Designing a minibinder for a Pseudomonas SMI1/KNR4 family protein

The target is an SMI1/KNR4 family protein from Pseudomonas.

Target sequence: MTPEQFLAKVAFVKQRQPAWFMAQDPDCATLQAVHEAEQSLGVKLPAPYVLFATRLNAGYFAFINLFSVAPDSDWNIVARNAEFDLPDDIVAFSDDGTGGYHAFRIDNGCCLEQVVYHDTDTGETLDTGQGFFDFVIEHAFQPEYFGLQLP

Starting binder: GISEEELKEKGKEFKRKLKKLGPDPSVEELLDLLDEVVEDVDDEEDKFFVLVRFFQIIERHKMRNAMAARR

The two are predicted to dock like this:
Amino acid sequence: MTPEQFLAKVAFVKQRQPAWFMAQDPDCATLQAVHEAEQSLGVKLPAPYVLFATRLNAGYFAFINLFSVAPDSDWNIVARNAEFDLPDDIVAFSDDGTGGYHAFRIDNGCCLEQVVYHDTDTGETLDTGQGFFDFVIEHAFQPEYFGLQLP
Amino acid sequence: GISEEELKEKGKEFKRKLKKLGPDPSVEELLDLLDEVVEDVDDEEDKFFVLVRFFQIIERHKMRNAMAARR
């Protein structure tokens, strides 16, 4: 999915379901906040996540909770990853509230955009087979549950 | 609105019902379950947070069963 396709799908849902975005952070983050988060994490974040973080509002993004790079966010990605007991080769970007995390794998100081799921109860990590944009559309908007025909 | 404790209790009940559907429930079974458990939630803001929690529980259920199948 291209950035333009992703943003078009988000705009379509926001126009039809504004109530799904009532609990998100009030502002998107800056590129400076991205650079500071990358320095603190010691990795480069994936380009699709950076686009999300700087163009859209994190927190409750419809039906999924997505971390922000903004230092004043309750969902700050640096603080949340420091709080969790996660493998050192992933960076979590979403918390399922039950001990599971969606994350990016780290390869040579760079996050891959493919989404993995880590279960803290079993210590296992599963590749979901999705890139970040496809993951967000499926999980935030639940098109099968709501019968959405996304553009 | 719904309290955090009430949301946790609804989550426990939802997990129990979801387990009864088995490791790979159909979309139709999930839709029926979701509609059932939100039917008694009157406030739209409460429904939103209940649905967020239930979609998280469904995701973990799918992921744990996918991991078990790989073993």

Nothing here is measured: every structure and every effect on binding is a model's prediction.

Can the binder edits F55Y, R64Q and R71I be regarded as beneficial? Prediction: No, they are highly detrimental compared with the reference, meaning the best design so far, here the starting binder. In the reference, F55 on helix 3 nestles among target F63, Q142, Y145 and F146, while R64 forms salt bridges with target D119 and D121, and R71 with E124. The mutant cannot be placed reliably on the target, so its contacts are unknown. A hydroxyl in an aromatic pocket and the removal of positive charges are both plausible causes.

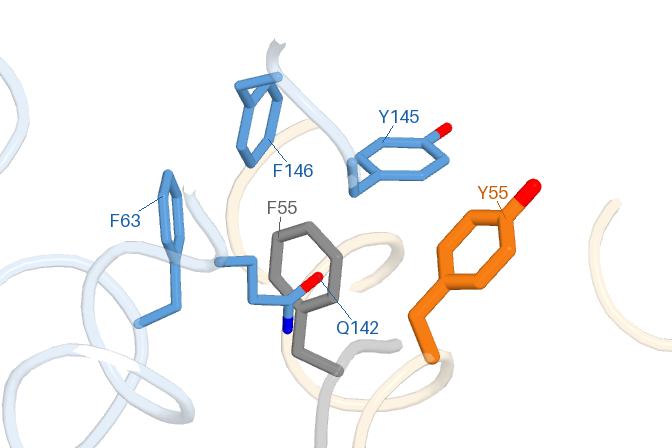
F55Y with target F63, Q142, Y145 and F146; close-ups show the old side chain in gray, the new one in orange and target residues in blue. Each close-up shows one of several predicted models, with close polar atoms joined by dashes; the discussion ignores those that don't recur across predictions.

Which binds more strongly, the reference or a mutant with L30I, F54L and E59D? Prediction: The mutant appears stronger. On helix 2, I30 gains a hydrophobic contact with target Y145, which may help. The shorter D59 keeps hydrogen bonds to target H102 and H139, despite lying near the like-charged D96. Position 54 makes no lasting target contact with either side chain. The credit cannot be divided, and all three edits enter the reference.

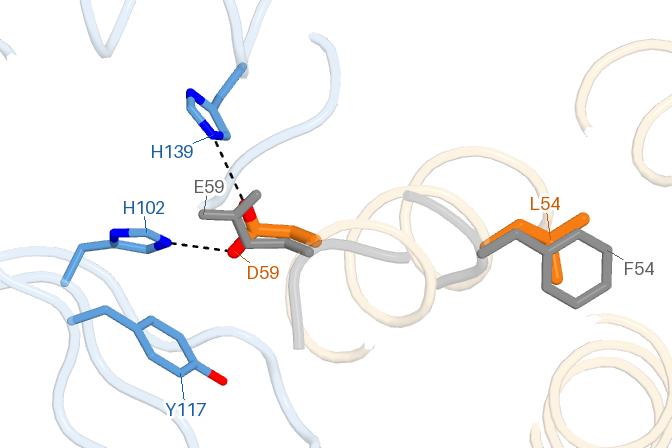
E59D and F54L with target H102, Y117 and H139.

Should we expect E45A, F55W and R71K to leave binding intact or change it? Prediction: They change it for the worse. A45 still touches target M22, K71 keeps the salt bridge to target E124, and W55 has the same neighbours as F55. The contacts offer no clear explanation, though tryptophan may be too bulky for this pocket.

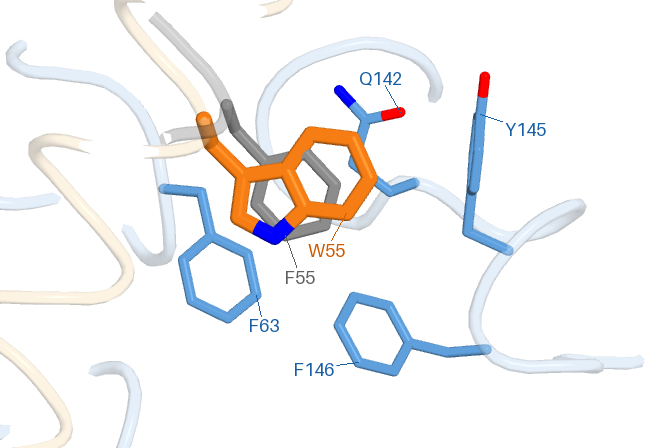
F55W with target F63, Q142, Y145 and F146.

Do V52A, F55A and R60T benefit engagement of the target? Prediction: No, they are very harmful. A52 loses contact with target Y60, and A55 with Y145. T60 hydrogen-bonds to target D96 but gives up arginine's links to T98, D119 and D121. Stripping hydrophobic bulk from the aromatic patch probably costs more than new contacts elsewhere repay.

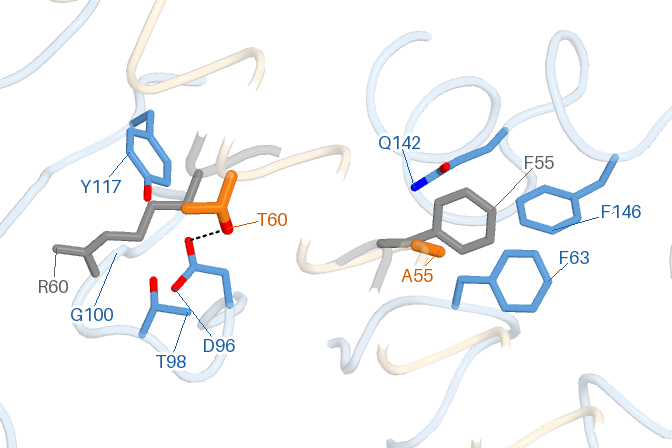
R60T and F55A with target F63, D96, T98, Y117, Q142 and F146.

How does a mutant with F55Y, Q56M, R60K and R70G rank against the reference? Prediction: The reference binds far more strongly. Y55 keeps the same neighbours, and M56 adds contact with target I64. However, K60 loses the salt bridge to target D119, and G70 no longer rests on L126. Glycine may also loosen the helix. F55Y has now appeared in both this and the first heavy loss, which makes it suspect without proving it responsible.

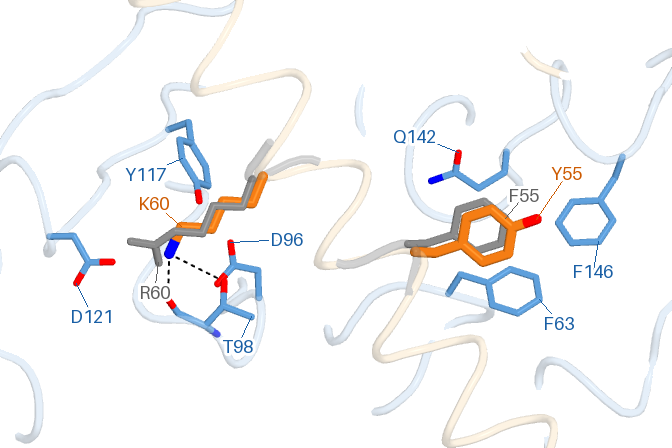
R60K and F55Y with target F63, D96, T98, Y117, D121, Q142 and F146.

Will N65A in the binder preserve binding or alter it? Prediction: Binding stays about the same. Neither side chain at this helix 3 position makes a persistent target contact, so there is little to gain or lose. The reference keeps asparagine.

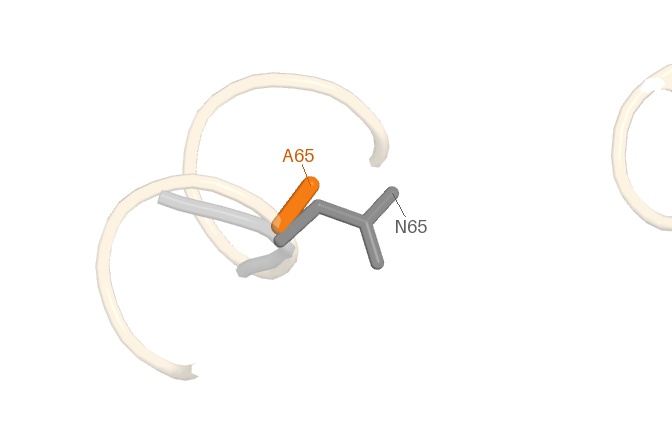
N65A, with no target residue near enough to draw.

Can L51I, A66M and R71P be considered beneficial? Prediction: No, they are inconsequential and are not kept. I51 lies against target F63 as leucine does, and M66 reaches target L126 more fully than alanine. P71 loses the salt bridge to target E124, but binder R70 leaves L126 and takes it over. These exchanges near the binder's end seem to balance.

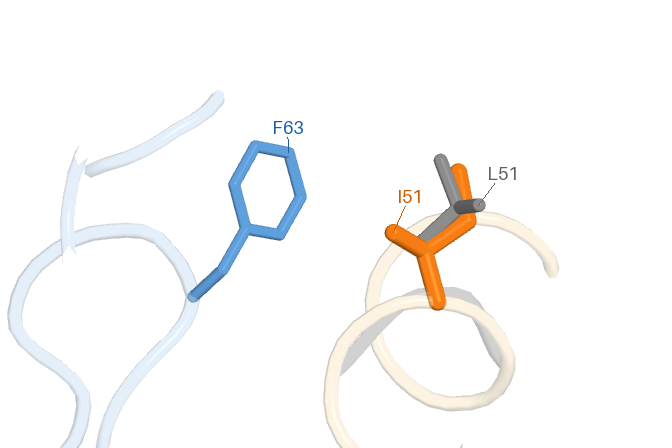
L51I with target F63.

Rank V52H against the reference: which binds more strongly? Prediction: The mutant appears stronger. Histidine keeps valine's contacts with target Y60 and F63, reaches I64, and hydrogen-bonds to the I64 backbone and to target N65. Binder Q56 also gains a hydrogen bond to the backbone of target D95. This edit stands alone, so it earns the credit, probably because its ring can both pack against aromatics and satisfy the polar groups beside them. H52 joins the reference.

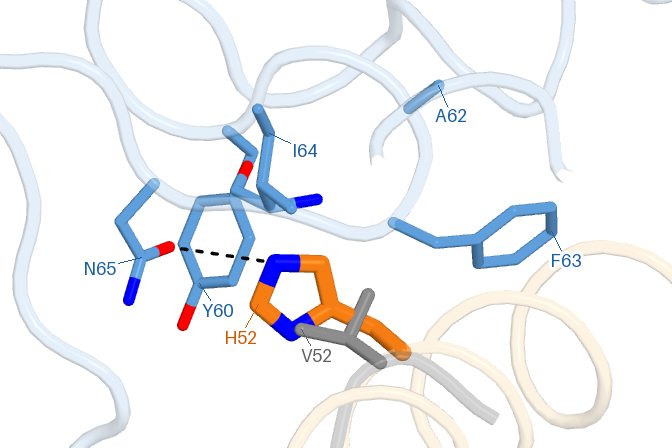
V52H with target Y60, A62, F63, I64 and N65.

Should E44T, E45Y and R71N leave binding intact or change it? Prediction: They leave it essentially intact, and the reference stands. T44 only grazes target A19, where glutamate sits closer, and Y45 maintains the contact with target M22. N71 gives up the salt bridge to target E124, suggesting that this terminal charge pair contributes little.

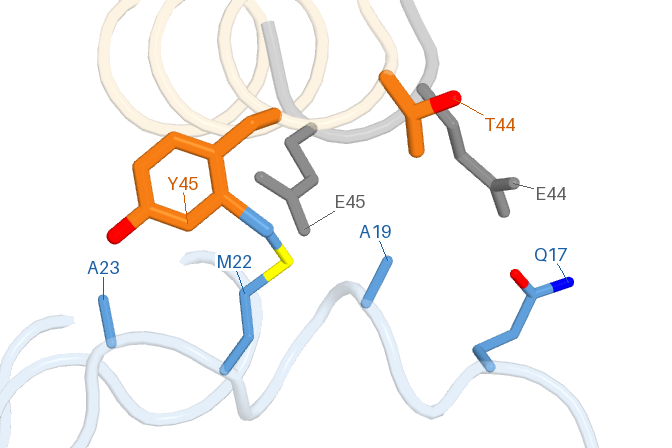
E45Y and E44T with target Q17, A19, M22 and A23.

Are L51V, F55V and D59W beneficial for engaging the target? Prediction: No, they are severely detrimental. V51 still touches target F63, but V55 loses Y145 and F146. W59 spreads over target H102, Y117 and H139 at the expense of aspartate's hydrogen bond to H139. An underfilled pocket at 55 and crowding at 59 could each contribute.

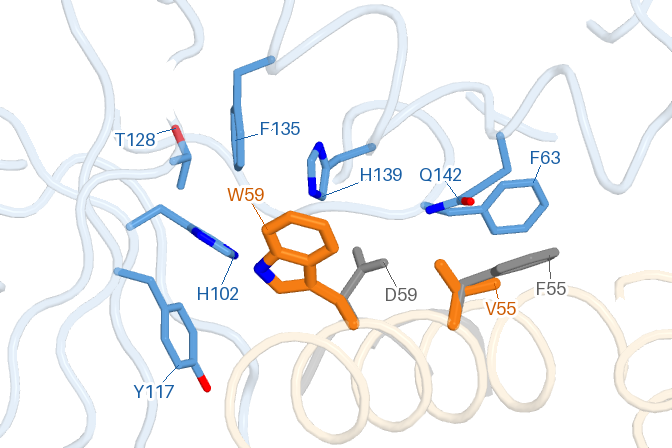
F55V and D59W with target F63, H102, Y117, H139 and Q142.

Which is the stronger binder, the reference or a mutant with E44K, F48I, M63F and M67A? Prediction: The reference binds more strongly. I48 retains target A19, W20 and M22 but misses A62 and F63, and K44 only brushes A19. A67 largely vacates methionine's place against target Y117, D119, E124 and L126. The new phenylalanine at binder position 63 touches more of the target, but apparently cannot offset the lost packing.

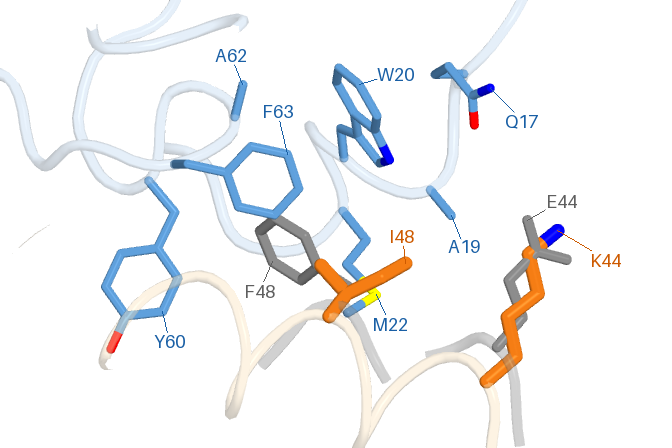
F48I and E44K with target A19, W20, M22, Y60, A62 and F63.

Should we expect E44M, D59A, R60A and R71M to preserve binding or change it? Prediction: They preserve it, with no gain to carry forward. M44 leaves target A19, A59 loses the hydrogen bond to H139, and M71 loses the salt bridge to E124. A60 abandons salt bridges to target D96, D119 and D121 and hydrogen bonds to T98 and Y117. Binder R64 picks up the bonds to T98 and Y117, which may compensate. Even an elaborate polar network can therefore be replaceable.

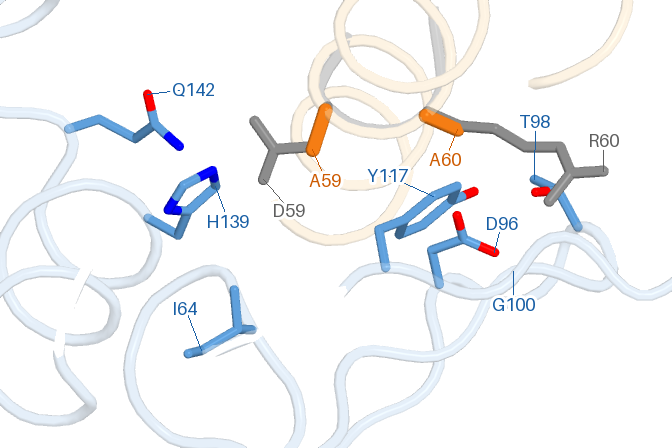
R60A and D59A with target D96, T98, Y117 and H139.

Can F49K, H52A and R53K be regarded as beneficial? Prediction: No, they are detrimental. K49 loses phenylalanine's packing against target M22, A23 and Y60. A52 has only a glancing contact with target F63 and lacks histidine's hydrogen bonds. Position 53 stays clear of the target before and after, so the other two edits are the likelier causes.

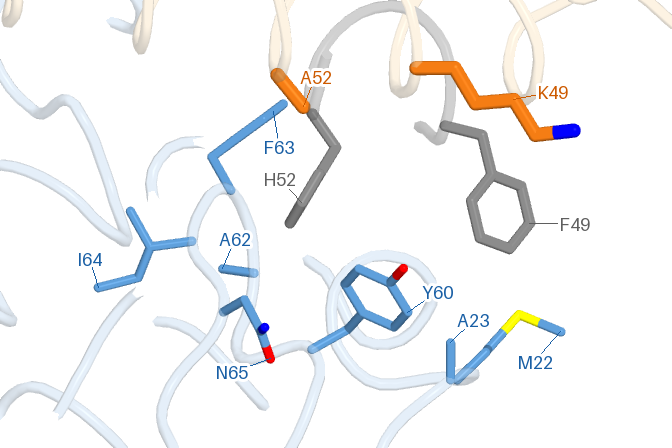
H52A and F49K with target M22, A23, Y60, F63, I64 and N65.

Rank a mutant with L31F, F48M, F49L and M63F against the reference: which binds better? Prediction: The reference is stronger. M48 loses target M22 and A62, and L49 has no lasting target contact, suggesting that hydrophobicity alone cannot replace these rings. Binder F63 shifts its contacts toward target E124 and L126. F31 adds target E144 to its contact with Y145, but binder V27 and I30 lose their hold there.

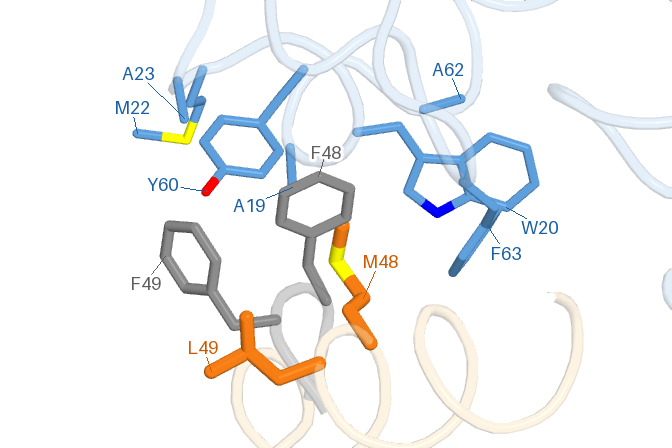
F48M and F49L with target A19, W20, M22, A23, Y60, A62 and F63.

Does E45Q leave binding intact or change it? Prediction: It leaves binding about the same and is not adopted. Glutamine rests on target M22 just as glutamate does, so the negative charge seems unimportant here.

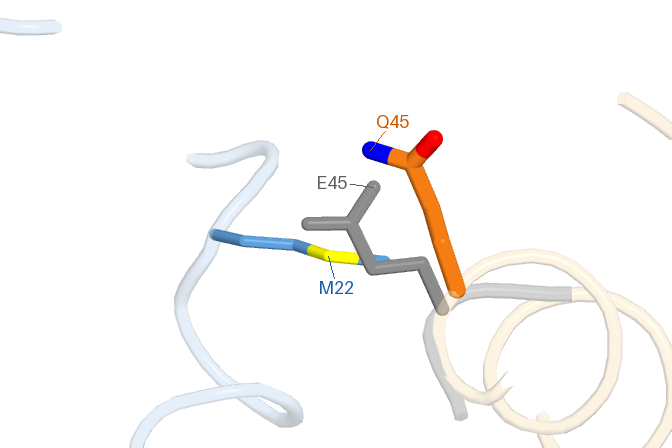
E45Q with target M22.

Can L31K, L34V, E45F and Q56L be considered beneficial for engaging the target? Prediction: Yes, they are beneficial. On helix 2, K31 still lies against target Y145 and adds a hydrogen bond to its backbone, while V34 gains contact with the same residue. F45 offers target M22 a nonpolar partner. L56 stays against target D96 but loses the hydrogen bond to the D95 backbone. The new contacts around Y145 may explain the gain, although binder V27 and K62 lose theirs and no edit is isolated. All four are kept.

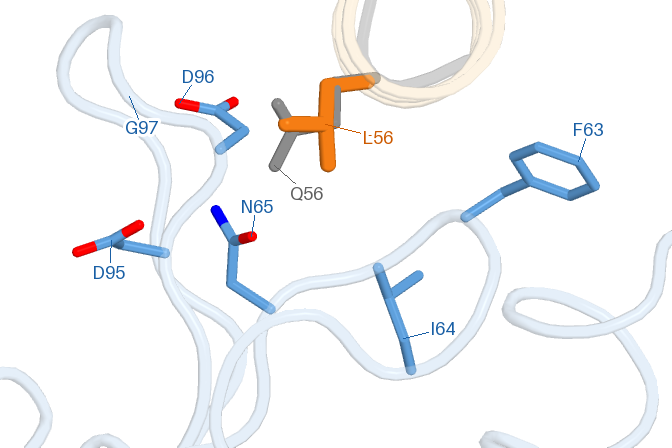
Q56L with target F63, I64, N65, D95, D96 and G97.

This last mutant is the best overall and is predicted to bind far better than the starting design. It carries L30I, L31K, L34V, E45F, V52H, F54L, Q56L and E59D.

Final binder: GISEEELKEKGKEFKRKLKKLGPDPSVEEIKDLVDEVVEDVDDEFDKFFVLHRLFLIIDRHKMRNAMAARR

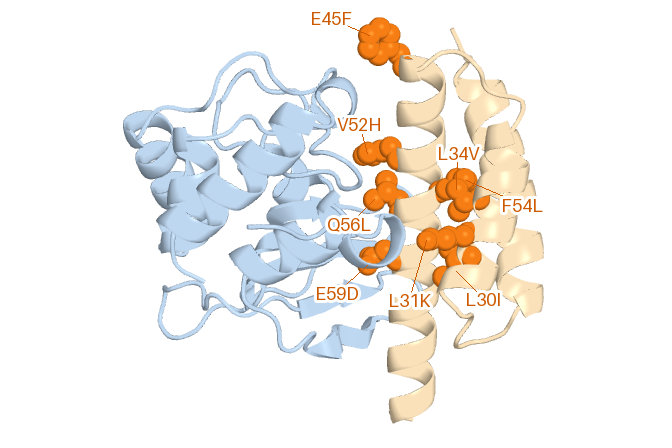
The final complex, with the target in pale blue, the binder in pale orange and side chains that differ from the start as orange spheres.

The predictions favor an aromatic core on the binder's helix 3: F48 and F49 over the target surface around W20, A23, Y60 and F63, and F55 among target F63, Q142, Y145 and F146. Every mutant replacing one of these phenylalanines fares worse, although always with other edits present. The clearest single gain is histidine at 52, which combines packing with hydrogen bonds to target I64 and N65. On helix 2, the favored design surrounds target Y145 with aliphatic side chains at 30 and 34 and lysine at 31.

Farther along helix 3, the predictions support keeping M67 against target Y117 and L126, and an arginine at 60 or 64 facing the acidic region around target D119. Binder positions 44, 45, 65 and 71 appear tolerant. The changes to avoid are losing the rings at 48, 49 and 52, swapping F55 for anything smaller, larger or more polar, and, more tentatively, adding bulky aromatics at 59 or 63.